# Minibinder variants against replication factor A protein 3

The target is replication factor A protein 3 from Platyhelminthes (flatworms), the small subunit of a complex that binds single-stranded DNA.

Target sequence: MDRTIGARFRVTGAMLPNLVGRDVCVVGTVLNVASTGQRVRLRCVDGREIECNLQSQLQTSPENCVAELQGRVRNPQGTELDVTAEPILFSKEASEKFDADLYAQAVQLTAQFDRFYLQPMET

Starting minibinder, 88 residues: MKEKIEKILDKHEFSKFLSEEGKEKVINLFLEPDLDELLKNEKEAMELLKKVKEDIKKHPESSSESFAIKVEILELFLKFAKEVKKLQ

Computed backbone of the complex, before any changes:
């Protein structure tokens, strides 16, 4: 039980419409950060673009960097995410080496087994 | 049989990552027939996980340690499932 704390339900953008109201972890490339630093447009690893609402203002402008965002799916269309944890931002070097297609395939495979990793906390 | 699966699980490295409730859920999962569909492509899944593990090492800035653990757990699960399938 102690090693399952902080486990994240990793998803692709295409999975989001089925997950409204659920807590998820998305990875993608930051396309745009609003001037307030509290809204981010993210291109997920499968190419789907979503809007992410942050709880606090970003101190940097990570356009074109990969980001990992933990949050709750806001809408039935799966296009808005309310971020609930501190964003994890990749360096520019790490972002350039990131294989989005490989990550998306791994996410789809591991999602089938999340009940082993997230059981009793999931339901 | 449920008891045979439990004995294999208790000796397998996969069990290190499971709570007692998780062990029960895993054992019950192997009593259901739909798991065979997932294991149909086990070799391809193992190759994908190997590539994912190498790719995770290239990105230390993410919470990749938790994802790497999840990938390792899935890899061990597939190895465990292969052993259990031999009983059936």
């Amino acid at each position: 039980m102690d090693r399952t704390i902080g486990a994240r339900f990793r998803v692709t953008g295409a999975m989001l419409p089925n997950l409204v109201g659920r807590d998820v972890c998305v990875v993608g490339t930051v396309l745009n950060v609003a001037s307030t630093g509290q809204r981010v447009r993210l291109r997920c690893v499968d190419g789907r673009e979503i809007e992410c609402n942050l709880q606090s203002q970003l101190q940097t402008s990570p356009e074109n960097c990969v980001a990992e965002l933990q949050g709750r799916v806001r809408n039935p269309q799966g296009t808005e995410l309310d971020v609930t944890a501190e964003p994890i931002l990749f360096s520019k070097e790490a972002s350039e080496k990131f294989d989005a297609d490989l990550y998306a395939q791994a996410v789809q495979l591991t999602a089938q087994f999340d009940r082993f990793y997230l059981q009793p906390m999931e339901t | 049989m449920k008891e045979k699966i439990e004995k294999i699980l208790d000796k397998h490295e996969f069990s290190k990552f499971l709570s007692e409730e998780g062990k029960e859920k895993v054992i019950n999962l192997f009593l259901e027939p739909d798991l065979d569909e997932l294991l149909k492509n086990e070799k391809e899944a193992m190759e994908l996980l190997k590539k994912v593990k190498e790719d995770i090492k290239k990105h230390p800035e993410s919470s990749s340690e938790s994802f790497a653990i999840k990938v390792e757990i899935l890899e061990l699960f597939l190895k465990f499932a292969k052993e259990v399938k031999k009983l059936q």

The site combines the target's N-terminal loop (Thr4 to Arg10), strand residues Glu68, Ile88 and Phe90, and a largely helical stretch from Ala94 to Gln119. All structures and binding effects here are computed, not measured. Each mutant is made from, and compared with, the best design so far, called the template.

## 1. S63Y

What does S63Y do in a binder loop?

Prediction: It is expected to help greatly. The starting design cannot be placed reliably on the target, whereas the mutant docks with its Tyr63 against target Phe98. The aromatic ring probably supplies an anchor that serine is too small to offer. This mutant becomes the template.

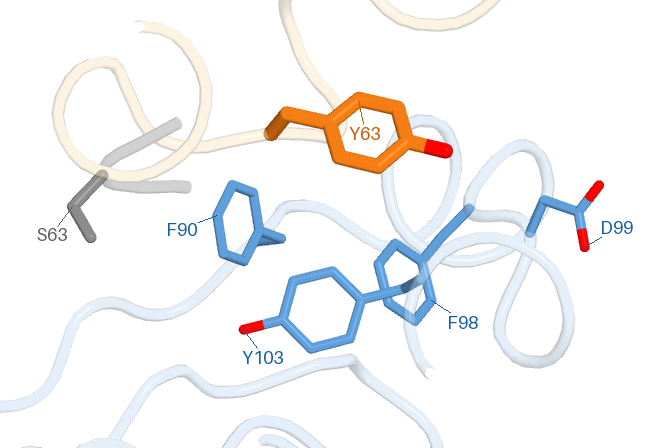
S63Y near target Phe90, Phe98, Asp99 and Tyr103, with the old binder laid onto the new pose (old side chain gray, new orange, target residues blue). The close-ups each come from a single predicted structure, whose polar contacts are dashed; the text follows the consensus of the predictions, so the two can differ.

## 2. K25R+L29F+S66N

How does the binder respond to K25R+L29F in helix 3 with S66N in helix 5?

Prediction: The set is predicted to be harmless, without real gain, so the template stays. Binder Arg25 reaches target Gln119, where lysine only grazed Pro120, and binder Phe29 keeps leucine's contact with target Phe116. Binder Asn66 preserves a hydrogen bond to target Arg10 and adds packing against Arg8. Losing the contact between binder Ile69 and target Ile5 may offset these additions.

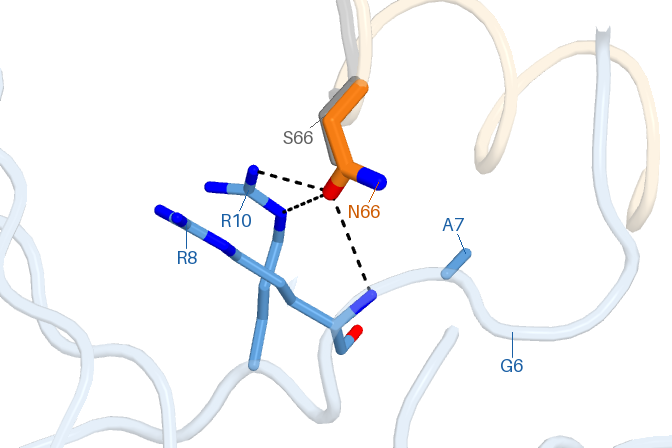
S66N beside target Gly6, Ala7, Arg8 and Arg10.

## 3. S19D

Does it matter if S19D adds a negative charge to a binder loop?

Prediction: It is expected to make little difference and is not kept. The serine brushes target Arg3 and the aspartate brushes target Gln119, suggesting a peripheral position.

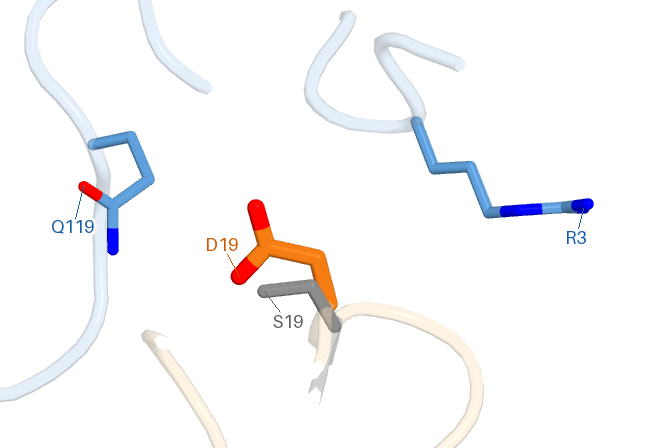
S19D with target Arg3 and Gln119.

## 4. E21L+Y63L+F67Y

What follows from E21L+Y63L+F67Y, in binder helix 3, a loop and helix 5?

Prediction: The combination is expected to hurt and is dropped. Binder position 21 has no stable partner either way, and Tyr67 meets target Arg10, Tyr103 and Ala106 as phenylalanine did. Binder Leu63 touches target Phe90 and Tyr103 as well as Phe98, but its neighbors Glu61 and Ser62 lose their hold on target Ala94. The loop may sit less well, though the added hydroxyl at 67 could also contribute.

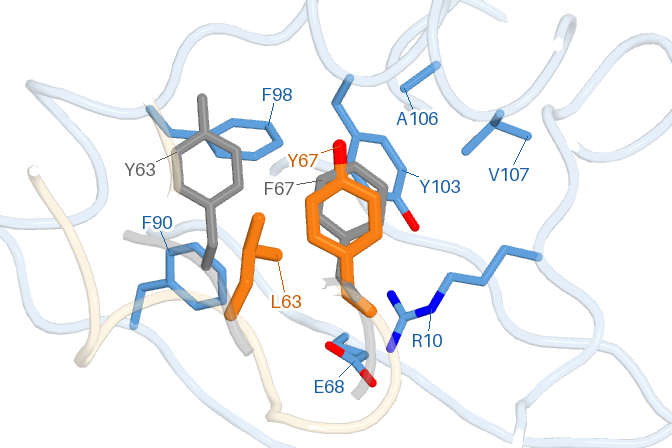
Y63L+F67Y among target Arg10, Phe90, Phe98, Tyr103 and Ala106.

## 5. K16W+G22N

What happens when K16W+G22N enlarges residues in binder helices 2 and 3?

Prediction: The pair is predicted to be neutral, leaving the template unchanged. Binder Trp16, like lysine, only skims target Arg3. Binder Asn22 lightly touches target Tyr117 and Gln119, where glycine had no lasting contact. New contacts elsewhere, including a salt bridge from binder Asp34 to target Arg115, bring no evident benefit.

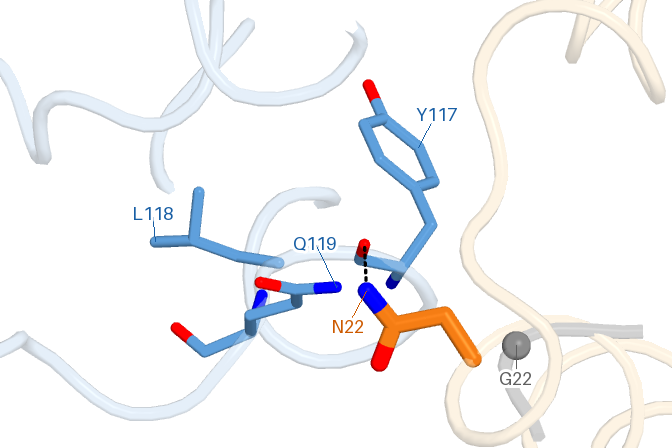
G22N near target Tyr117, Leu118 and Gln119.

## 6. F30I+L48F

F30I+L48F removes a ring from binder helix 3 and adds one to helix 4. What is the effect?

Prediction: The exchange is predicted to be helpful. Binder Leu48 lay against target Gln105 and Leu109, while Phe48 covers Leu102, Gln105 and Ala106, a helix face that plausibly suits a broad ring. Binder Ile30 just reaches target Phe116, where phenylalanine had no steady partner, and binder Tyr63 gains a hydrogen bond to the backbone of target Asp99. Neither mutation is tested alone, and both carry forward.

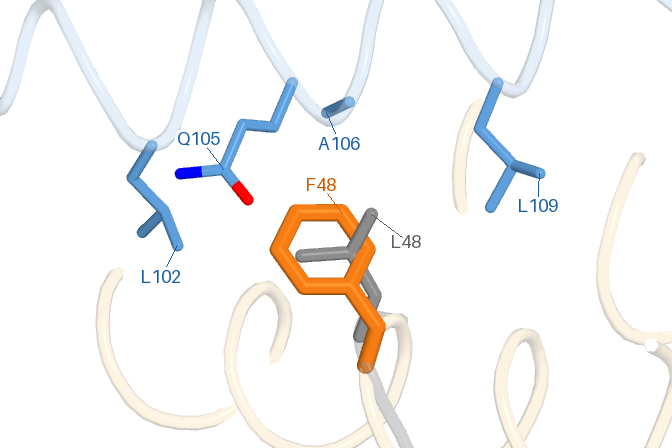
L48F with target Leu102, Gln105, Ala106 and Leu109.

## 7. P33V+K70D+L76S

How does P33V in a binder loop fare with K70D+L76S in helix 5?

Prediction: The trio is expected to help. Binder Lys70 formed a salt bridge with target Asp114 but lay against the positive Arg10. Asp70 pairs with that arginine instead, touches target Ala7 and retains a hydrogen bond to the backbone of target Arg8. Binder Val33 meets target Phe116 as proline did, and position 76 stays off the interface. Better charge matching is a likely explanation, but K70D is not isolated. All three join the template.

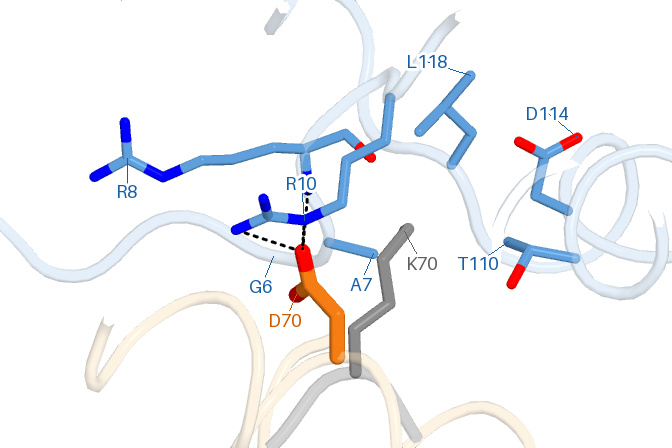
K70D with target Ala7, Arg8, Arg10, Thr110 and Asp114.

## 8. V52Y+S62K

What comes of V52Y+S62K, in binder helix 4 and the following loop?

Prediction: The pair is expected to hurt badly and is discarded. Binder Tyr52 keeps valine's contact with target Leu102 and adds a hydrogen bond to the backbone of Tyr103. Binder Lys62 stays against target Lys97, a like charge, but loses serine's hydrogen bond to target Ala94 and its packing with Phe98. The binder shifts, perhaps to accommodate the larger side chains.

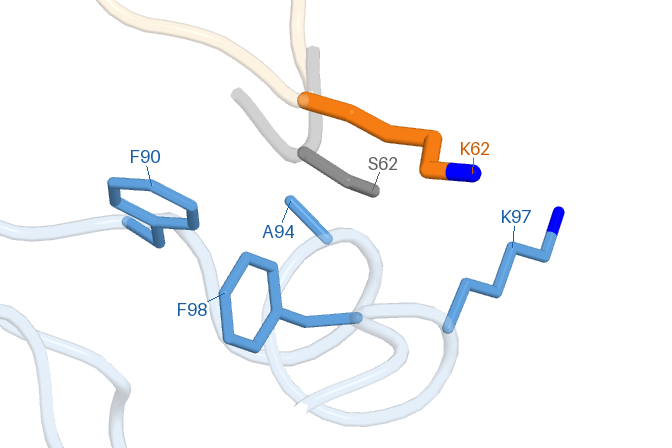
S62K near target Phe90, Ala94, Lys97 and Phe98.

## 9. L29F

What does L29F do by itself in binder helix 3?

Prediction: It is predicted to be very harmful, so leucine stays. Either side chain touches target Phe116, but binder Phe14 and Leu18 now lose target Tyr117, and binder Lys25 loses its hydrogen bond to the backbone of target Arg115. The ring may wedge this region apart. Mutant 2 tolerates it with other mutations on an earlier template, so its cost seems to depend on context.

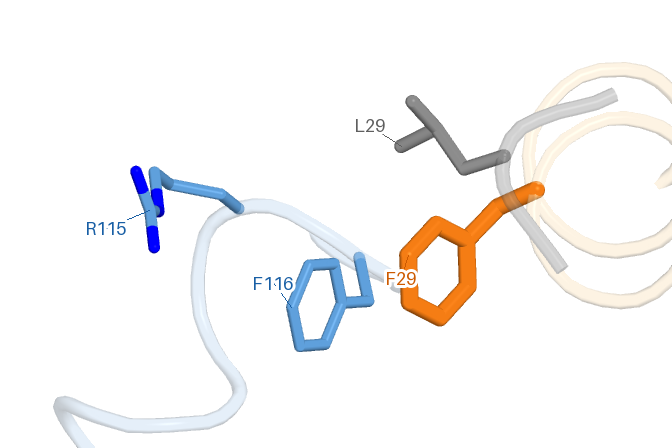
L29F beside target Arg115 and Phe116.

## 10. I30L+L38M+A45P

How does I30L+L38M+A45P, across binder helices 3 and 4, compare with the template?

Prediction: It is predicted to be harmful and is set aside. Each position keeps its target partners: Phe116 for 30, Phe113 and Phe116 for 38, and Leu109 for 45. The binder gains contacts at target Gln119 and Pro120, but its Phe14 and Leu18 leave target Tyr117. Proline may distort helix 4, although the other mutations could share the blame.

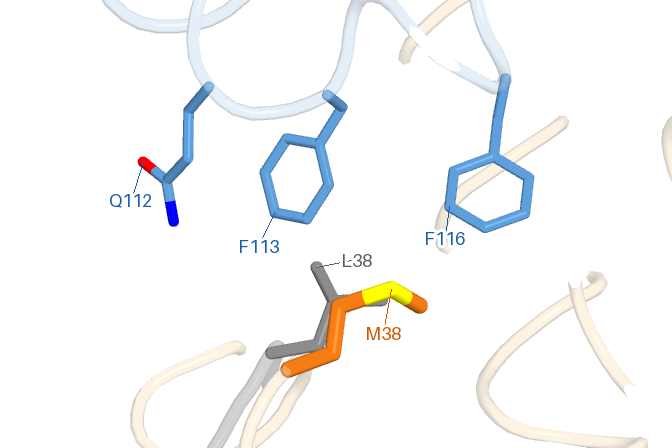
L38M with target Gln112, Phe113 and Phe116.

## 11. L78M

What changes with L78M in binder helix 5?

Prediction: It is predicted to be harmless but no improvement, and the template stands. Both residues rest on target Phe113, which seems to accept either similarly sized nonpolar side chain.

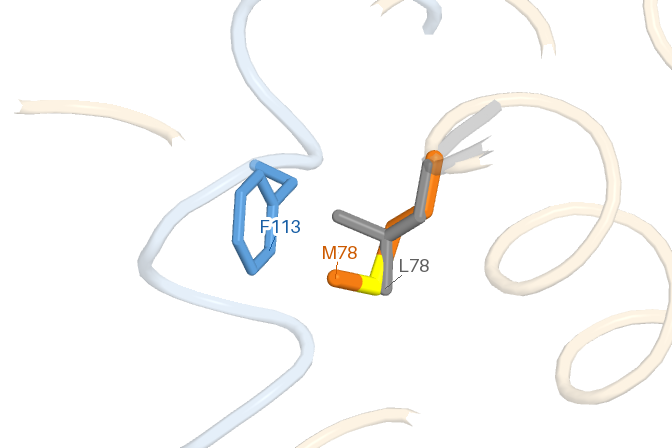
L78M next to target Phe113.

## 12. S62D+Y63K

What if S62D+Y63K puts adjacent charges into a binder loop?

Prediction: This is expected to hurt severely and is rejected. Binder Asp62 touches target Ala94 but lacks serine's hydrogen bond there and its contacts with Lys97 and Phe98. Binder Lys63 gives up tyrosine's hold on target Phe98 and Asp99, merely grazing Ile88 and Leu89. Charged groups probably suit this aromatic patch poorly.

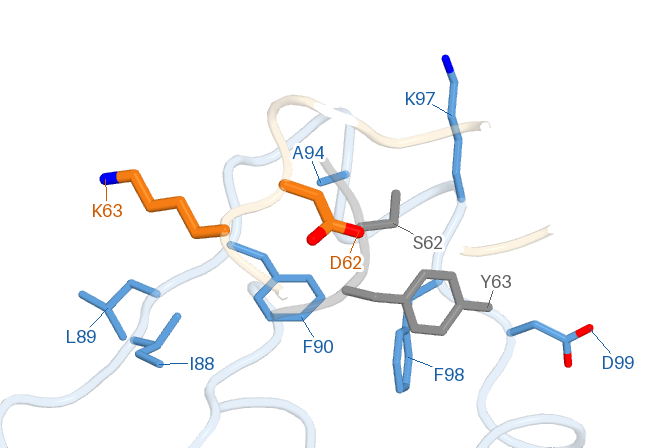
S62D+Y63K with target Ile88, Leu89, Ala94, Lys97, Phe98 and Asp99.

## 13. F14S+L29A+I73M

What is the result of F14S+L29A+I73M, in binder helices 2, 3 and 5?

Prediction: The set is predicted to be highly harmful and goes no further. Binder Ser14 loses phenylalanine's contact with target Tyr117, while binder Ala29 still reaches target Phe116. Binder Met73 stays on target Tyr117 but trades Ala7 for Gly6. Reduced nonpolar surface at 14 and 29 is a plausible cause.

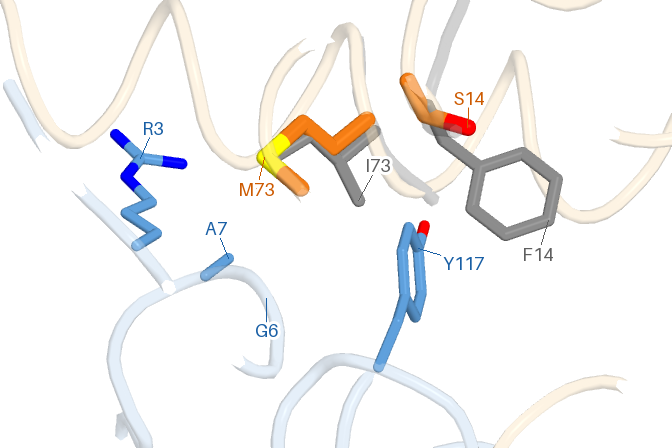
F14S+I73M near target Arg3, Gly6, Ala7 and Tyr117.

## 14. F17I+L18F+Y63R

How does F17I in binder helix 2 combine with the loop mutations L18F+Y63R?

Prediction: Together they are expected to hurt greatly, and none is kept. Binder Phe17 lay on target Thr4 and Gly6, whereas Ile17 scarcely reaches Ile5 and Gly6. Binder Phe18 retains target Tyr117 and adds Gln119. Binder Arg63 remains on target Phe98 but loses the hydrogen bond to Asp99. Removing either aromatic ring could account for the decline.

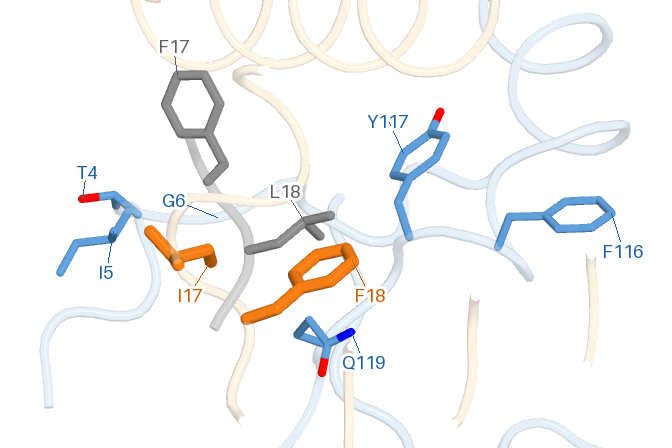
F17I+L18F with target Thr4, Ile5, Gly6, Tyr117 and Gln119.

## 15. A45D+S62A

What does A45D+S62A do in binder helix 4 and the following loop?

Prediction: It is expected neither to help nor to hurt, and is not adopted. Binder Asp45 touches target Leu109 as alanine did. Binder Ala62 loses the hydrogen bond to target Ala94 yet still fits against Lys97 and Phe98. Alongside mutants 8 and 12, this suggests that being small and uncharged matters more at 62 than the hydroxyl does.

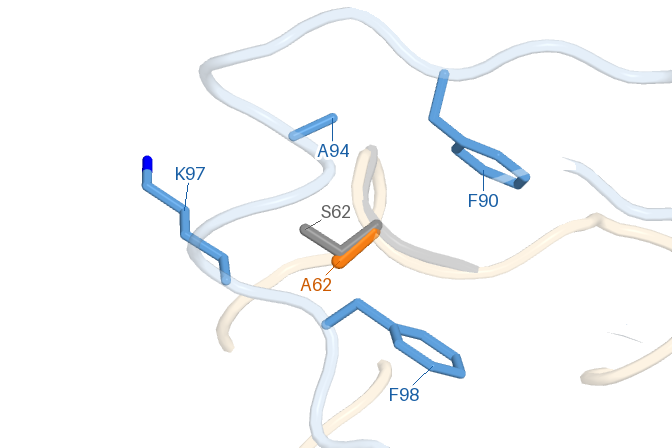
S62A near target Phe90, Ala94, Lys97 and Phe98.

## 16. V26Y

What happens when V26Y adds a ring to binder helix 3?

Prediction: It is predicted to be strongly harmful, so valine stays. Binder Val26 only brushes target Phe116 and Tyr117, while Tyr26 presses on Phe116 and hydrogen-bonds to its backbone. However, binder Phe14 and Leu18 lose target Tyr117, and binder Lys25 loses target Arg115. As in mutant 9, extra bulk appears to displace neighboring contacts.

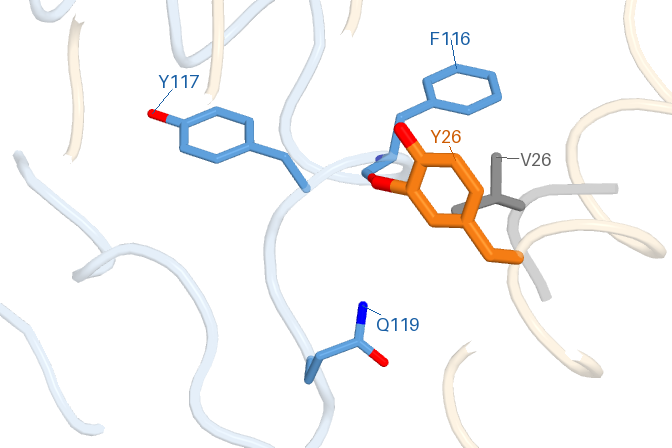
V26Y beside target Phe116, Tyr117 and Gln119.

## The final design and what the target favors

Mutant 7 is the best overall. It carries F30I+P33V+L48F+S63Y+K70D+L76S and is predicted to bind far better than the start, with a confidently modelled interface.

Final sequence: MKEKIEKILDKHEFSKFLSEEGKEKVINLILEVDLDELLKNEKEAMEFLKKVKEDIKKHPESYSESFAIDVEILESFLKFAKEVKKLQ

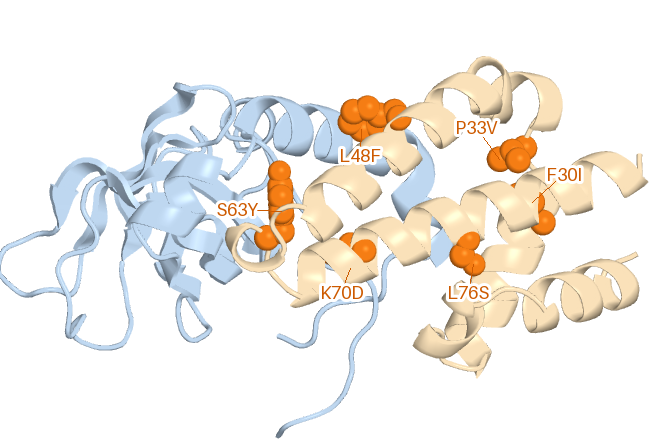
The final complex, with the target pale blue, the binder pale orange and side chains that differ from the start as orange spheres.

The predictions most clearly favor tyrosine at binder position 63, against target Phe98 and bonded to the Asp99 backbone, with a small residue such as serine or alanine at 62. At the target's N-terminal loop, they favor binder Asp70 opposite target Arg10, a hydrogen-bonding serine or asparagine at 66, and phenylalanines at 17 and 67, though this evidence comes from combined mutations.

Along the target's helix, the favored surface is nonpolar. Binder Phe48 spans target Leu102 to Leu109, and binder Leu38, Leu74, Phe77 and either leucine or methionine at 78 surround target Phe113. The binder's aliphatic Leu29, Ile30 and Val33 meet target Phe116, while its Phe14, Leu18 and Ile73 meet target Tyr117.

The predictions argue against rings at binder positions 26 and 29 in this design. Less directly, they disfavor charges at 62 and 63, loss of the rings at 14 and 17, and proline within helix 4. They favor preserving the packing around target Phe98, Phe116 and Tyr117 over adding a contact that disturbs it.